Designing a minibinder against a spider RNA-directed DNA polymerase

A tryptophan sits in a loop at this largely helical site, close to a leucine and an arginine. The target is an RNA-directed DNA polymerase from Araneus ventricosus, possibly just one domain of it, and the binder is a 76-residue minibinder with three helices. All structures and binding effects described here are computed, and none has been measured.

Target sequence: MTTEDTWSVSEIQKAQLEDPDIRPILEKKLKLADRPSREEIAQESPATKRYWTLWDSLYLKDGVLYRKWESDDGRSCRWQLILPKSRIQAVLQETHDSASGGHFGVMKTLRRTREQYYWDRLHASDVVYRVQRSRNASQKLFTLIC

Starting binder: MSRKERLQLYREVLDDLEKELDKRYSKKSKKGKRYRRNLDEGKAFFEKIAALEEDNEEKDEMMIEFLIILYMMIMN

Each step mutates the running best, initially the starting binder, and is compared with it. Mutations are always in the binder. Residues numbered above 76 belong to the target, and lower numbers to the binder unless stated otherwise.

Step 1. Q: Leu9 in helix 1 lies against the target's Lys140, Thr143 and Leu144, and Tyr10 against Leu144. Arg24 grazes Arg133, and Met73 meets His96. What does L9Y/Y10M/R24D/M73Q do? A: Predicted affinity decreases sharply. The binder cannot be placed reliably, so no contacts are available to explain the loss.

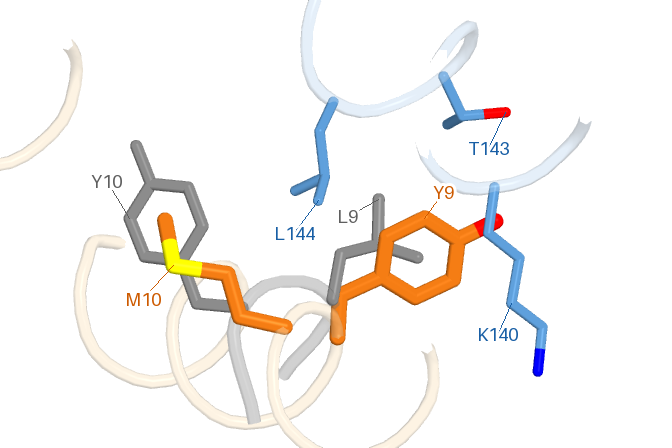
L9Y/Y10M near the target's Lys140, Thr143 and Leu144, with old side chains gray, new ones orange and target residues blue. These views use one predicted model apiece and draw its polar contacts as dashes; some don't hold up in repeat predictions, and the text doesn't count them.

Step 2. Q: Leu9, Tyr10 and Met73 change again, along with Asp16, which touches Ala137 and forms a salt bridge with Lys140. How does L9Y/Y10K/D16N/M73F fare? A: It is expected to be a weaker binder, again with an uncertain position. Removing the charge opposite Lys140 or enlarging residue 9 could contribute, but neither is tested alone.

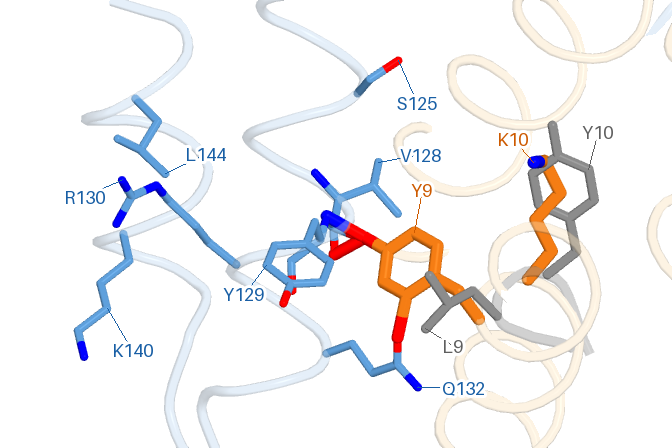
L9Y/Y10K with target residues including Val128, Tyr129, Lys140 and Leu144.

Step 3. Q: Arg24 only brushes the target's Arg133. What follows from reversing its charge with R24E? A: Predicted affinity is essentially unchanged, and the mutation is not kept. Although opposite charges could attract, Glu24 finds no lasting partner, suggesting that this position is too peripheral to matter much.

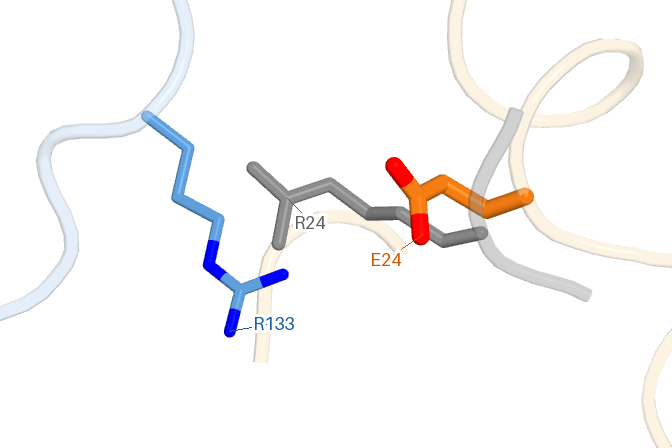
R24E and the target's Arg133.

Step 4. Q: Tyr71 in helix 3 contacts Val128, Val131, Ala137, Ser138 and Leu141 and hydrogen-bonds to the target's backbone. Leu9 lies by Leu144, while Arg24 and Tyr35 make only glancing contacts. What is the effect of L9D/R24W/Y35S/Y71Q? A: The modelled interface deteriorates severely, leaving no trustworthy binding position. Polar replacements for Leu9 and Tyr71 plausibly sacrifice hydrophobic contact, though the mutations cannot be judged separately.

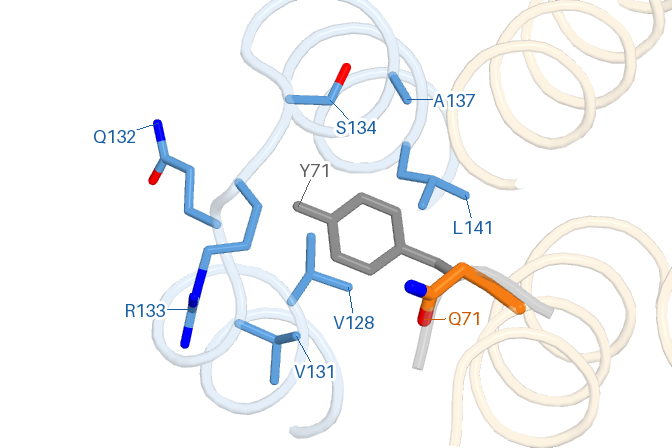
Y71Q laid onto the earlier design's pose, with the target's Val128, Val131, Ala137 and Leu141.

Step 5. Q: In helix 1, Leu9 touches Lys140, Thr143 and Leu144, Glu12 pairs with Lys140, Glu20 meets Ser134, and Arg24 skims Arg133. What happens with L9E/E12T/E20N/R24Y? A: The combination is expected to reduce affinity. The binder settles differently, with Glu9, Thr12 and Tyr24 making no consistent contact and Asn20 just reaching Ile145. Helix 1 appears to lose much of its hold, so the starting binder remains the running best.

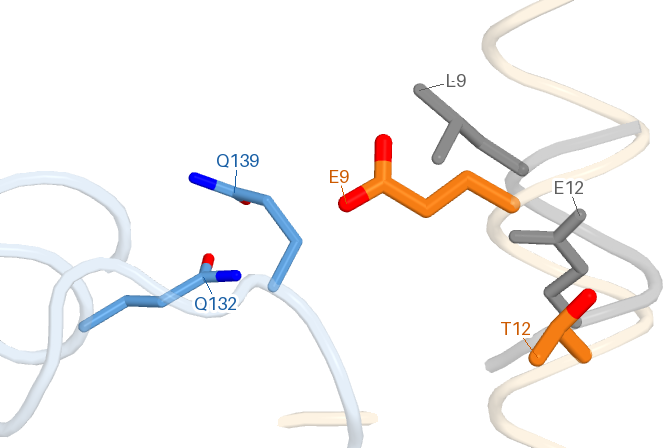
L9E/E12T, with the old binder laid onto the new pose, near the target's Gln132 and Gln139.

Step 6. Q: Glu12 rests against the target's Lys140 and forms a salt bridge with it. What does E12I change? A: The modelled interface is about as good as before, and the mutation is set aside. Ile12 still touches Lys140, whose long side chain offers nonpolar surface. This particular salt bridge therefore seems dispensable.

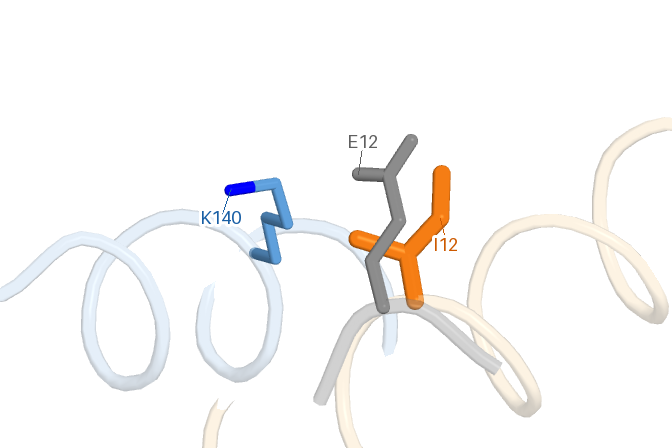
E12I beside the target's Lys140.

Step 7. Q: Glu65 in helix 3 lies against the target's Leu110, Arg114 and Trp119, with a salt bridge to Arg114. How does E65L compare? A: Predicted affinity increases greatly, and this becomes the running best. Leu65 touches the same residues without the salt bridge, while Met62 gains contact with Arg114, Met72 with His96 and Met73 with Ala99. Leucine probably suits the hydrophobic surfaces of Leu110 and Trp119 better than a glutamate reaching between them.

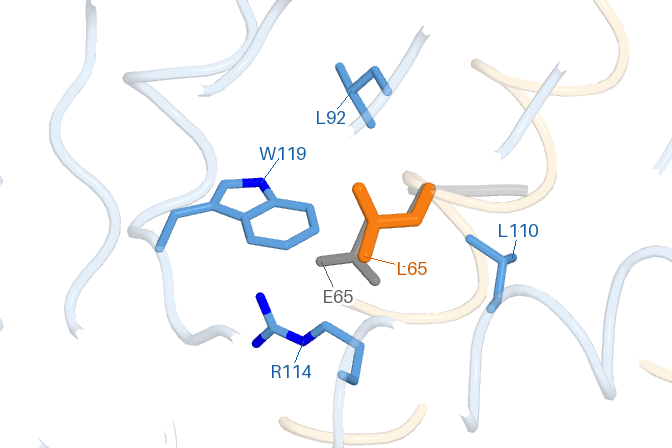
E65L with the target's Leu92, Leu110, Arg114 and Trp119.

Step 8. Q: Leu65 now sits against Leu110, Arg114 and Trp119. What does L65D do there? A: Predicted affinity hardly moves, and leucine stays. Asp65 touches Leu110 and restores the salt bridge to Arg114 but no longer reaches Trp119. Charge is evidently tolerated here. Perhaps the shorter acid pairs with arginine without pushing into the hydrophobic patch, though the contacts do not settle why it differs from glutamate.

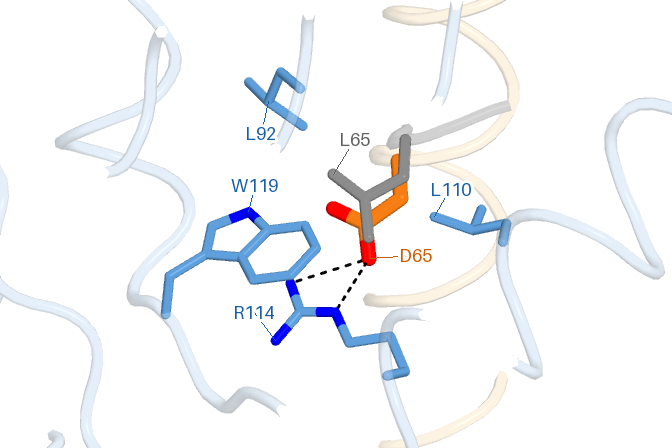
L65D with the target's Leu110, Arg114 and Trp119.

Step 9. Q: Ile64 in helix 3 contacts the target's Leu144. What is the result of I64T? A: The variant is expected to bind about equally well and is not adopted. The smaller, more polar Thr64 only grazes Leu144 and Ile145, which suggests that close contact from this position adds little.

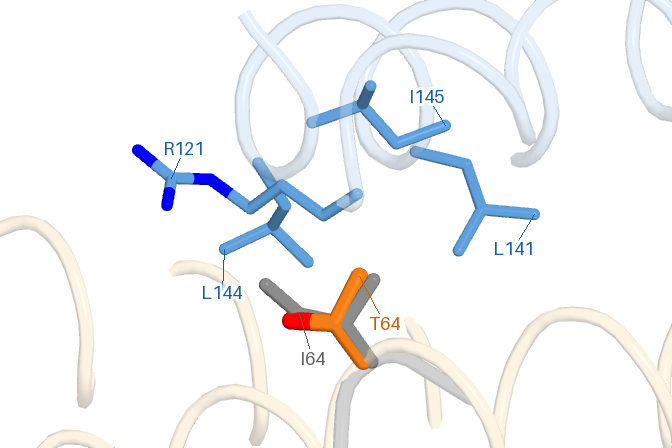
I64T near the target's Arg121, Leu141, Leu144 and Ile145.

Step 10. Q: Tyr10 touches Leu144. In helix 2, Tyr35 skims Ser100 and Phe45 meets Met107, while Phe66 in helix 3 lies against Val106, Met107 and Leu110. How does Y10I/Y35I/F45Y/F66M perform? A: The modelled interface improves, and all these mutations join the running best. Ile10 keeps Leu144, Ile35 has no stable target partner, and Tyr45 and Met66 both contact Met107. Asn38 gains a hydrogen bond to the backbone of Val106. Flexible methionine may let the helices settle better around Met107, but no single mutation can be credited.

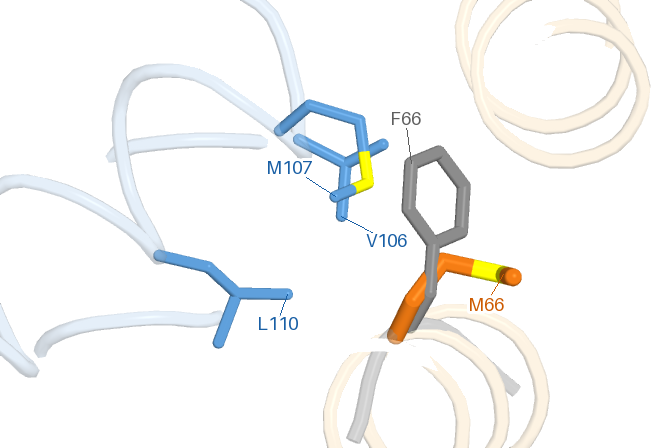
F66M with the target's Val106, Met107 and Leu110.

Step 11. Q: Leu9 still touches Lys140, Thr143 and Leu144. What comes of swapping it for its isomer in L9I? A: No real change in affinity is predicted, so leucine is retained. Ile9 loses Thr143 but keeps Lys140 and Leu144. A similarly sized hydrophobic side chain seems to serve equally well.

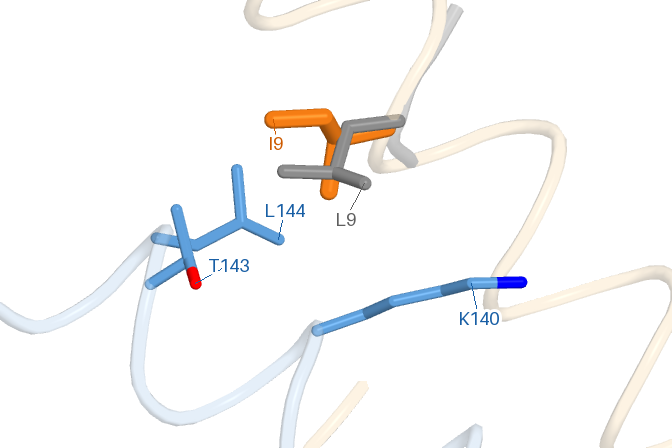
L9I with the target's Lys140, Thr143 and Leu144.

Step 12. Q: In helix 3, Glu58 brushes the target's Arg67 and Arg78, and Glu61 pairs with Arg114. Tyr71 contacts Val131, Ala137, Ser138 and Leu141, and Met72 contacts Leu92, Gln93, His96 and Val127. What does E58P/E61Q/Y71L/M72R do? A: It is expected to be a much weaker binder. Pro58 has no regular partner, Gln61 hydrogen-bonds to Arg114, and Leu71 retains only Val131. Arg72 hydrogen-bonds to Gln89 and Gln93 and touches Val127. Reduced packing at 71 and 72 is a likely cause, and proline may also disturb the helix.

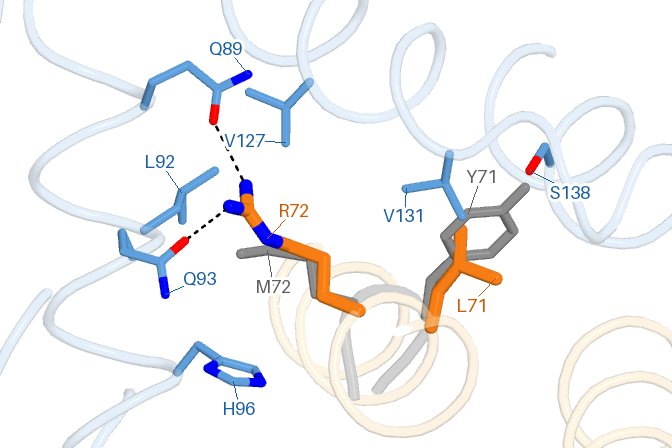
Y71L/M72R with target residues including Gln89, Leu92, Gln93, Val127 and Val131.

Step 13. Q: Ile69 in helix 3 sits among Thr95, His96, Val106 and Leu110. Arg24 has no settled contact, Arg34 grazes Ser100, and Glu58 grazes the target's Arg67 and Arg78. How does R24N/R34F/E58D/I69E turn out? A: Predicted affinity decreases. Asn24 remains unengaged, Phe34 meets Ser100 and Gly105, and Asp58 gains a salt bridge to the target's Arg67. Glu69 hydrogen-bonds to His96 but loses Thr95 and Leu110. Putting a charge in this partly hydrophobic spot may outweigh the new contacts, although that mutation is not isolated.

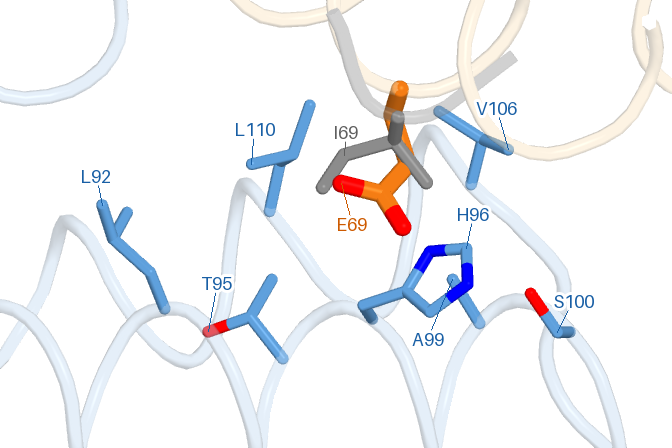
I69E with target residues including Thr95, His96, Val106 and Leu110.

Step 14. Q: Arg34 in helix 2 lightly touches the target's Ser100. What happens when R34G removes its side chain? A: The modelled interface holds steady, and the running best is unchanged. Gly34 makes no persistent contact, implying that the arginine contributes little to predicted binding.

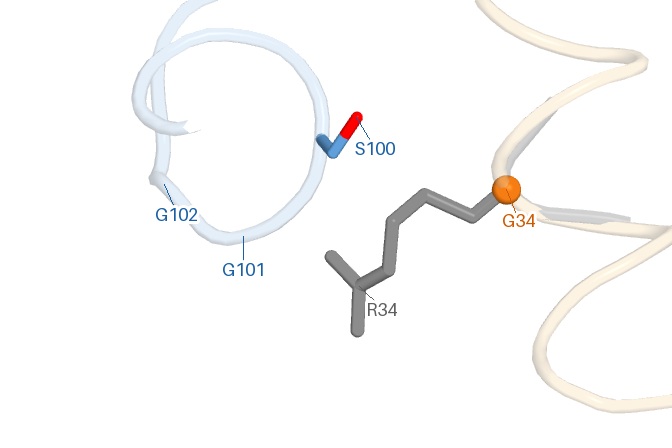
R34G near the target's Ser100, Gly101 and Gly102.

Step 15. Q: Met72 nestles among Leu92, Gln93, His96 and Val127. What does M72R do by itself? A: It is expected to reduce affinity. Arg72 hydrogen-bonds to Gln89 and Gln93 but gives up methionine's packing, and the polar bonds apparently fail to compensate. This mutation thus probably accounts for part of the loss in step 12.

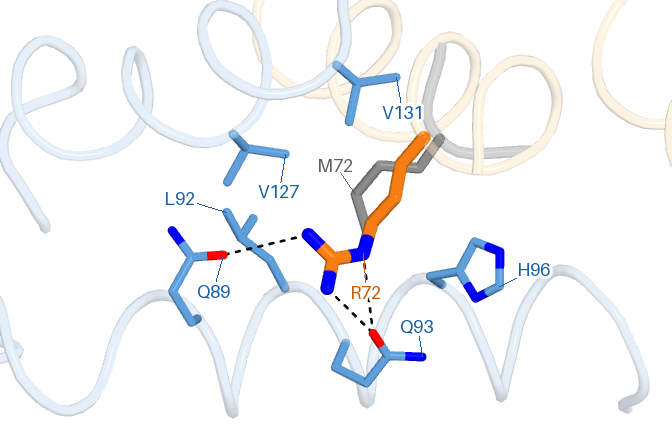
M72R with the target's Gln89, Leu92, Gln93, His96 and Val127.

Step 16. Q: Along helix 3, Glu61 pairs with Arg114, Leu65 touches Leu110, Arg114 and Trp119, Met66 meets Met107, and Tyr71 spans Val131 to Leu141. What is the outcome of E61Y/L65E/M66F/Y71L? A: The modelled interface deteriorates markedly. Tyr61 contacts Arg121, Phe66 touches Val106 and Met107, and Leu71 again keeps only Val131. Glu65 regains its salt bridge and hydrogen-bonds to Trp119. Since it reverses the gain of step 7, it is a likely contributor, perhaps alongside the smaller side chain at 71.

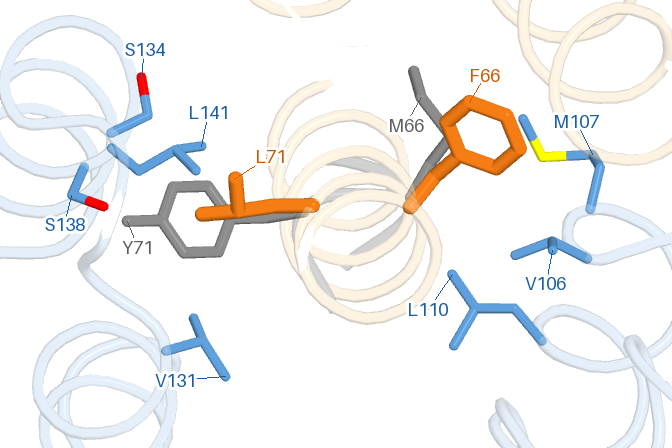
Y71L/M66F with target residues including Val106, Met107, Val131 and Leu141.

Step 17. Q: Asn38 hydrogen-bonds to the backbone of Val106, Tyr45 and Met66 contact Met107, and Met75 brushes Val131 and Ala137. How does N38L/Y45D/M66L/M75Q compare? A: Predicted affinity decreases steeply. Leu38 touches His96 and Val106 but cannot make the side-chain hydrogen bond. Asp45 lies against Met107, Leu66 moves to Val106, and Gln75 meets Val131 and Arg133. Glu41 also loses its hydrogen bond to the backbone of Met107. Poorer hydrogen bonding and less hydrophobic cover for Met107 may both matter.

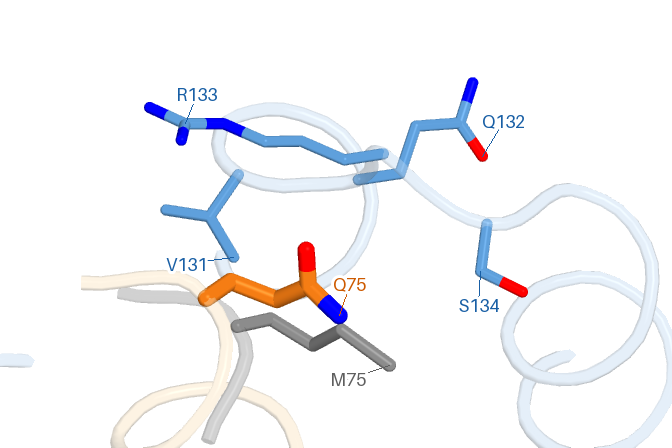
M75Q, with the old binder laid onto the new pose, near the target's Val131, Gln132, Arg133 and Ser134.

Step 18. Q: Glu41 in helix 2 touches Gly105 and hydrogen-bonds to the backbone of Val106 and Met107. Leu9 and Ile64 both contact Leu144, and Arg24 is unengaged. What does L9A/R24W/E41L/I64T do? A: A far weaker binder is predicted, with no dependable placement on the target. I64T is neutral alone in step 9, so suspicion falls more on Leu41, whose side chain cannot accept hydrogen bonds, and on the small Ala9. Neither is isolated.

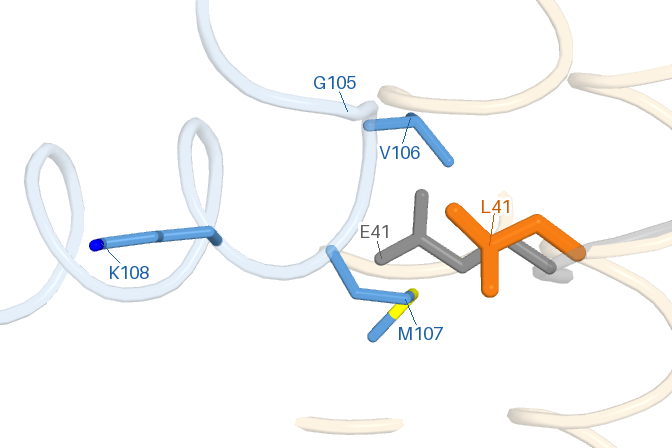
E41L laid onto the earlier design's pose, with the target's Gly105, Val106, Met107 and Lys108.

Step 19. Q: Glu12 and Val13 contact Lys140, Asn38 bonds to the backbone of Val106, and Leu65 lies against Leu110, Arg114 and Trp119. What results from E12M/V13I/N38H/L65K? A: The set is expected to reduce affinity greatly. Met12 keeps Lys140, Ile13 adds Leu141 and Leu144, and His38 hydrogen-bonds to the backbone of Ala99 and Val106. Lys65, however, retains only Trp119. Its positive charge near Arg114 and its lost contact with Leu110 offer a plausible, unconfirmed explanation.

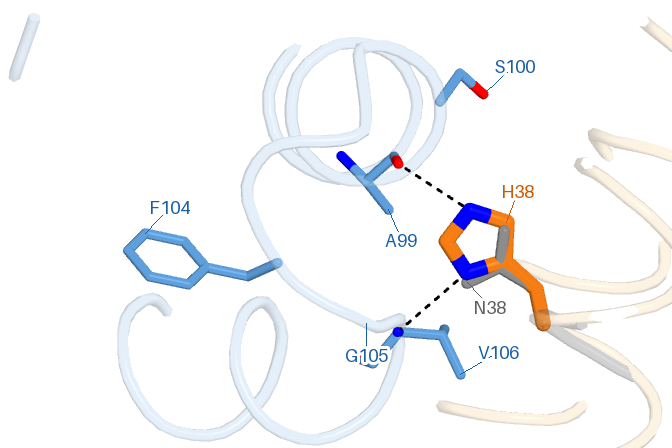
N38H with the target's Ala99, Ser100, Phe104, Gly105 and Val106.

The best design overall comes from step 10 and carries Y10I/Y35I/F45Y/E65L/F66M. It is expected to be a much stronger binder than the starting design, and its interface is modelled with confidence.

Final binder: MSRKERLQLIREVLDDLEKELDKRYSKKSKKGKRIRRNLDEGKAYFEKIAALEEDNEEKDEMMILMLIILYMMIMN

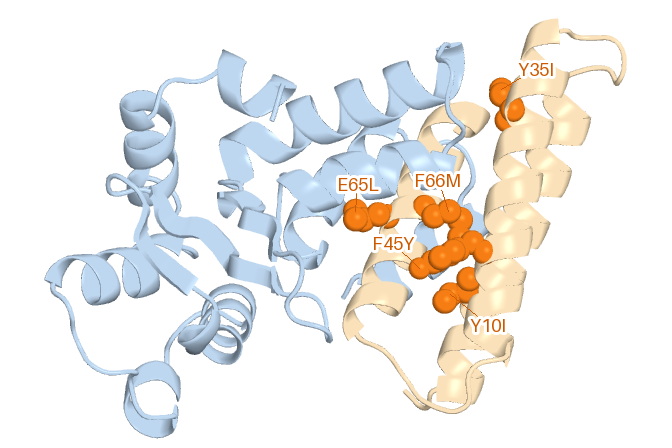
The whole final complex, with the target pale blue, the binder pale orange and side chains that differ from the start shown as orange spheres.

The predictions favor a largely hydrophobic helix 3 as the core of the interface. The clearest evidence is at binder position 65, facing the target's Leu110, Arg114 and Trp119: leucine far outperforms glutamate, and aspartate does about as well as leucine. Position 72 favors methionine over arginine beside Leu92 and Val127. Evidence from combined mutations also supports isoleucine at 69, tyrosine at 71, and Tyr45 with Met66 around the target's Met107.

Helix 2 appears to benefit from hydrogen-bonding side chains at 38 and 41, facing the backbone of Val106 and Met107. In helix 1, the models favor leucine or isoleucine at 9, against Lys140 and Leu144. Positions 12, 24, 34 and 64 each tolerate the single mutation tried.

The predictions argue against glutamate at 65 and arginine at 72 and, less directly, against lysine at 65, a charge at 69, a smaller residue at 71 or a polar one at 9. On this target, a new hydrogen bond or salt bridge seldom appears to repay the hydrophobic contact given up for it.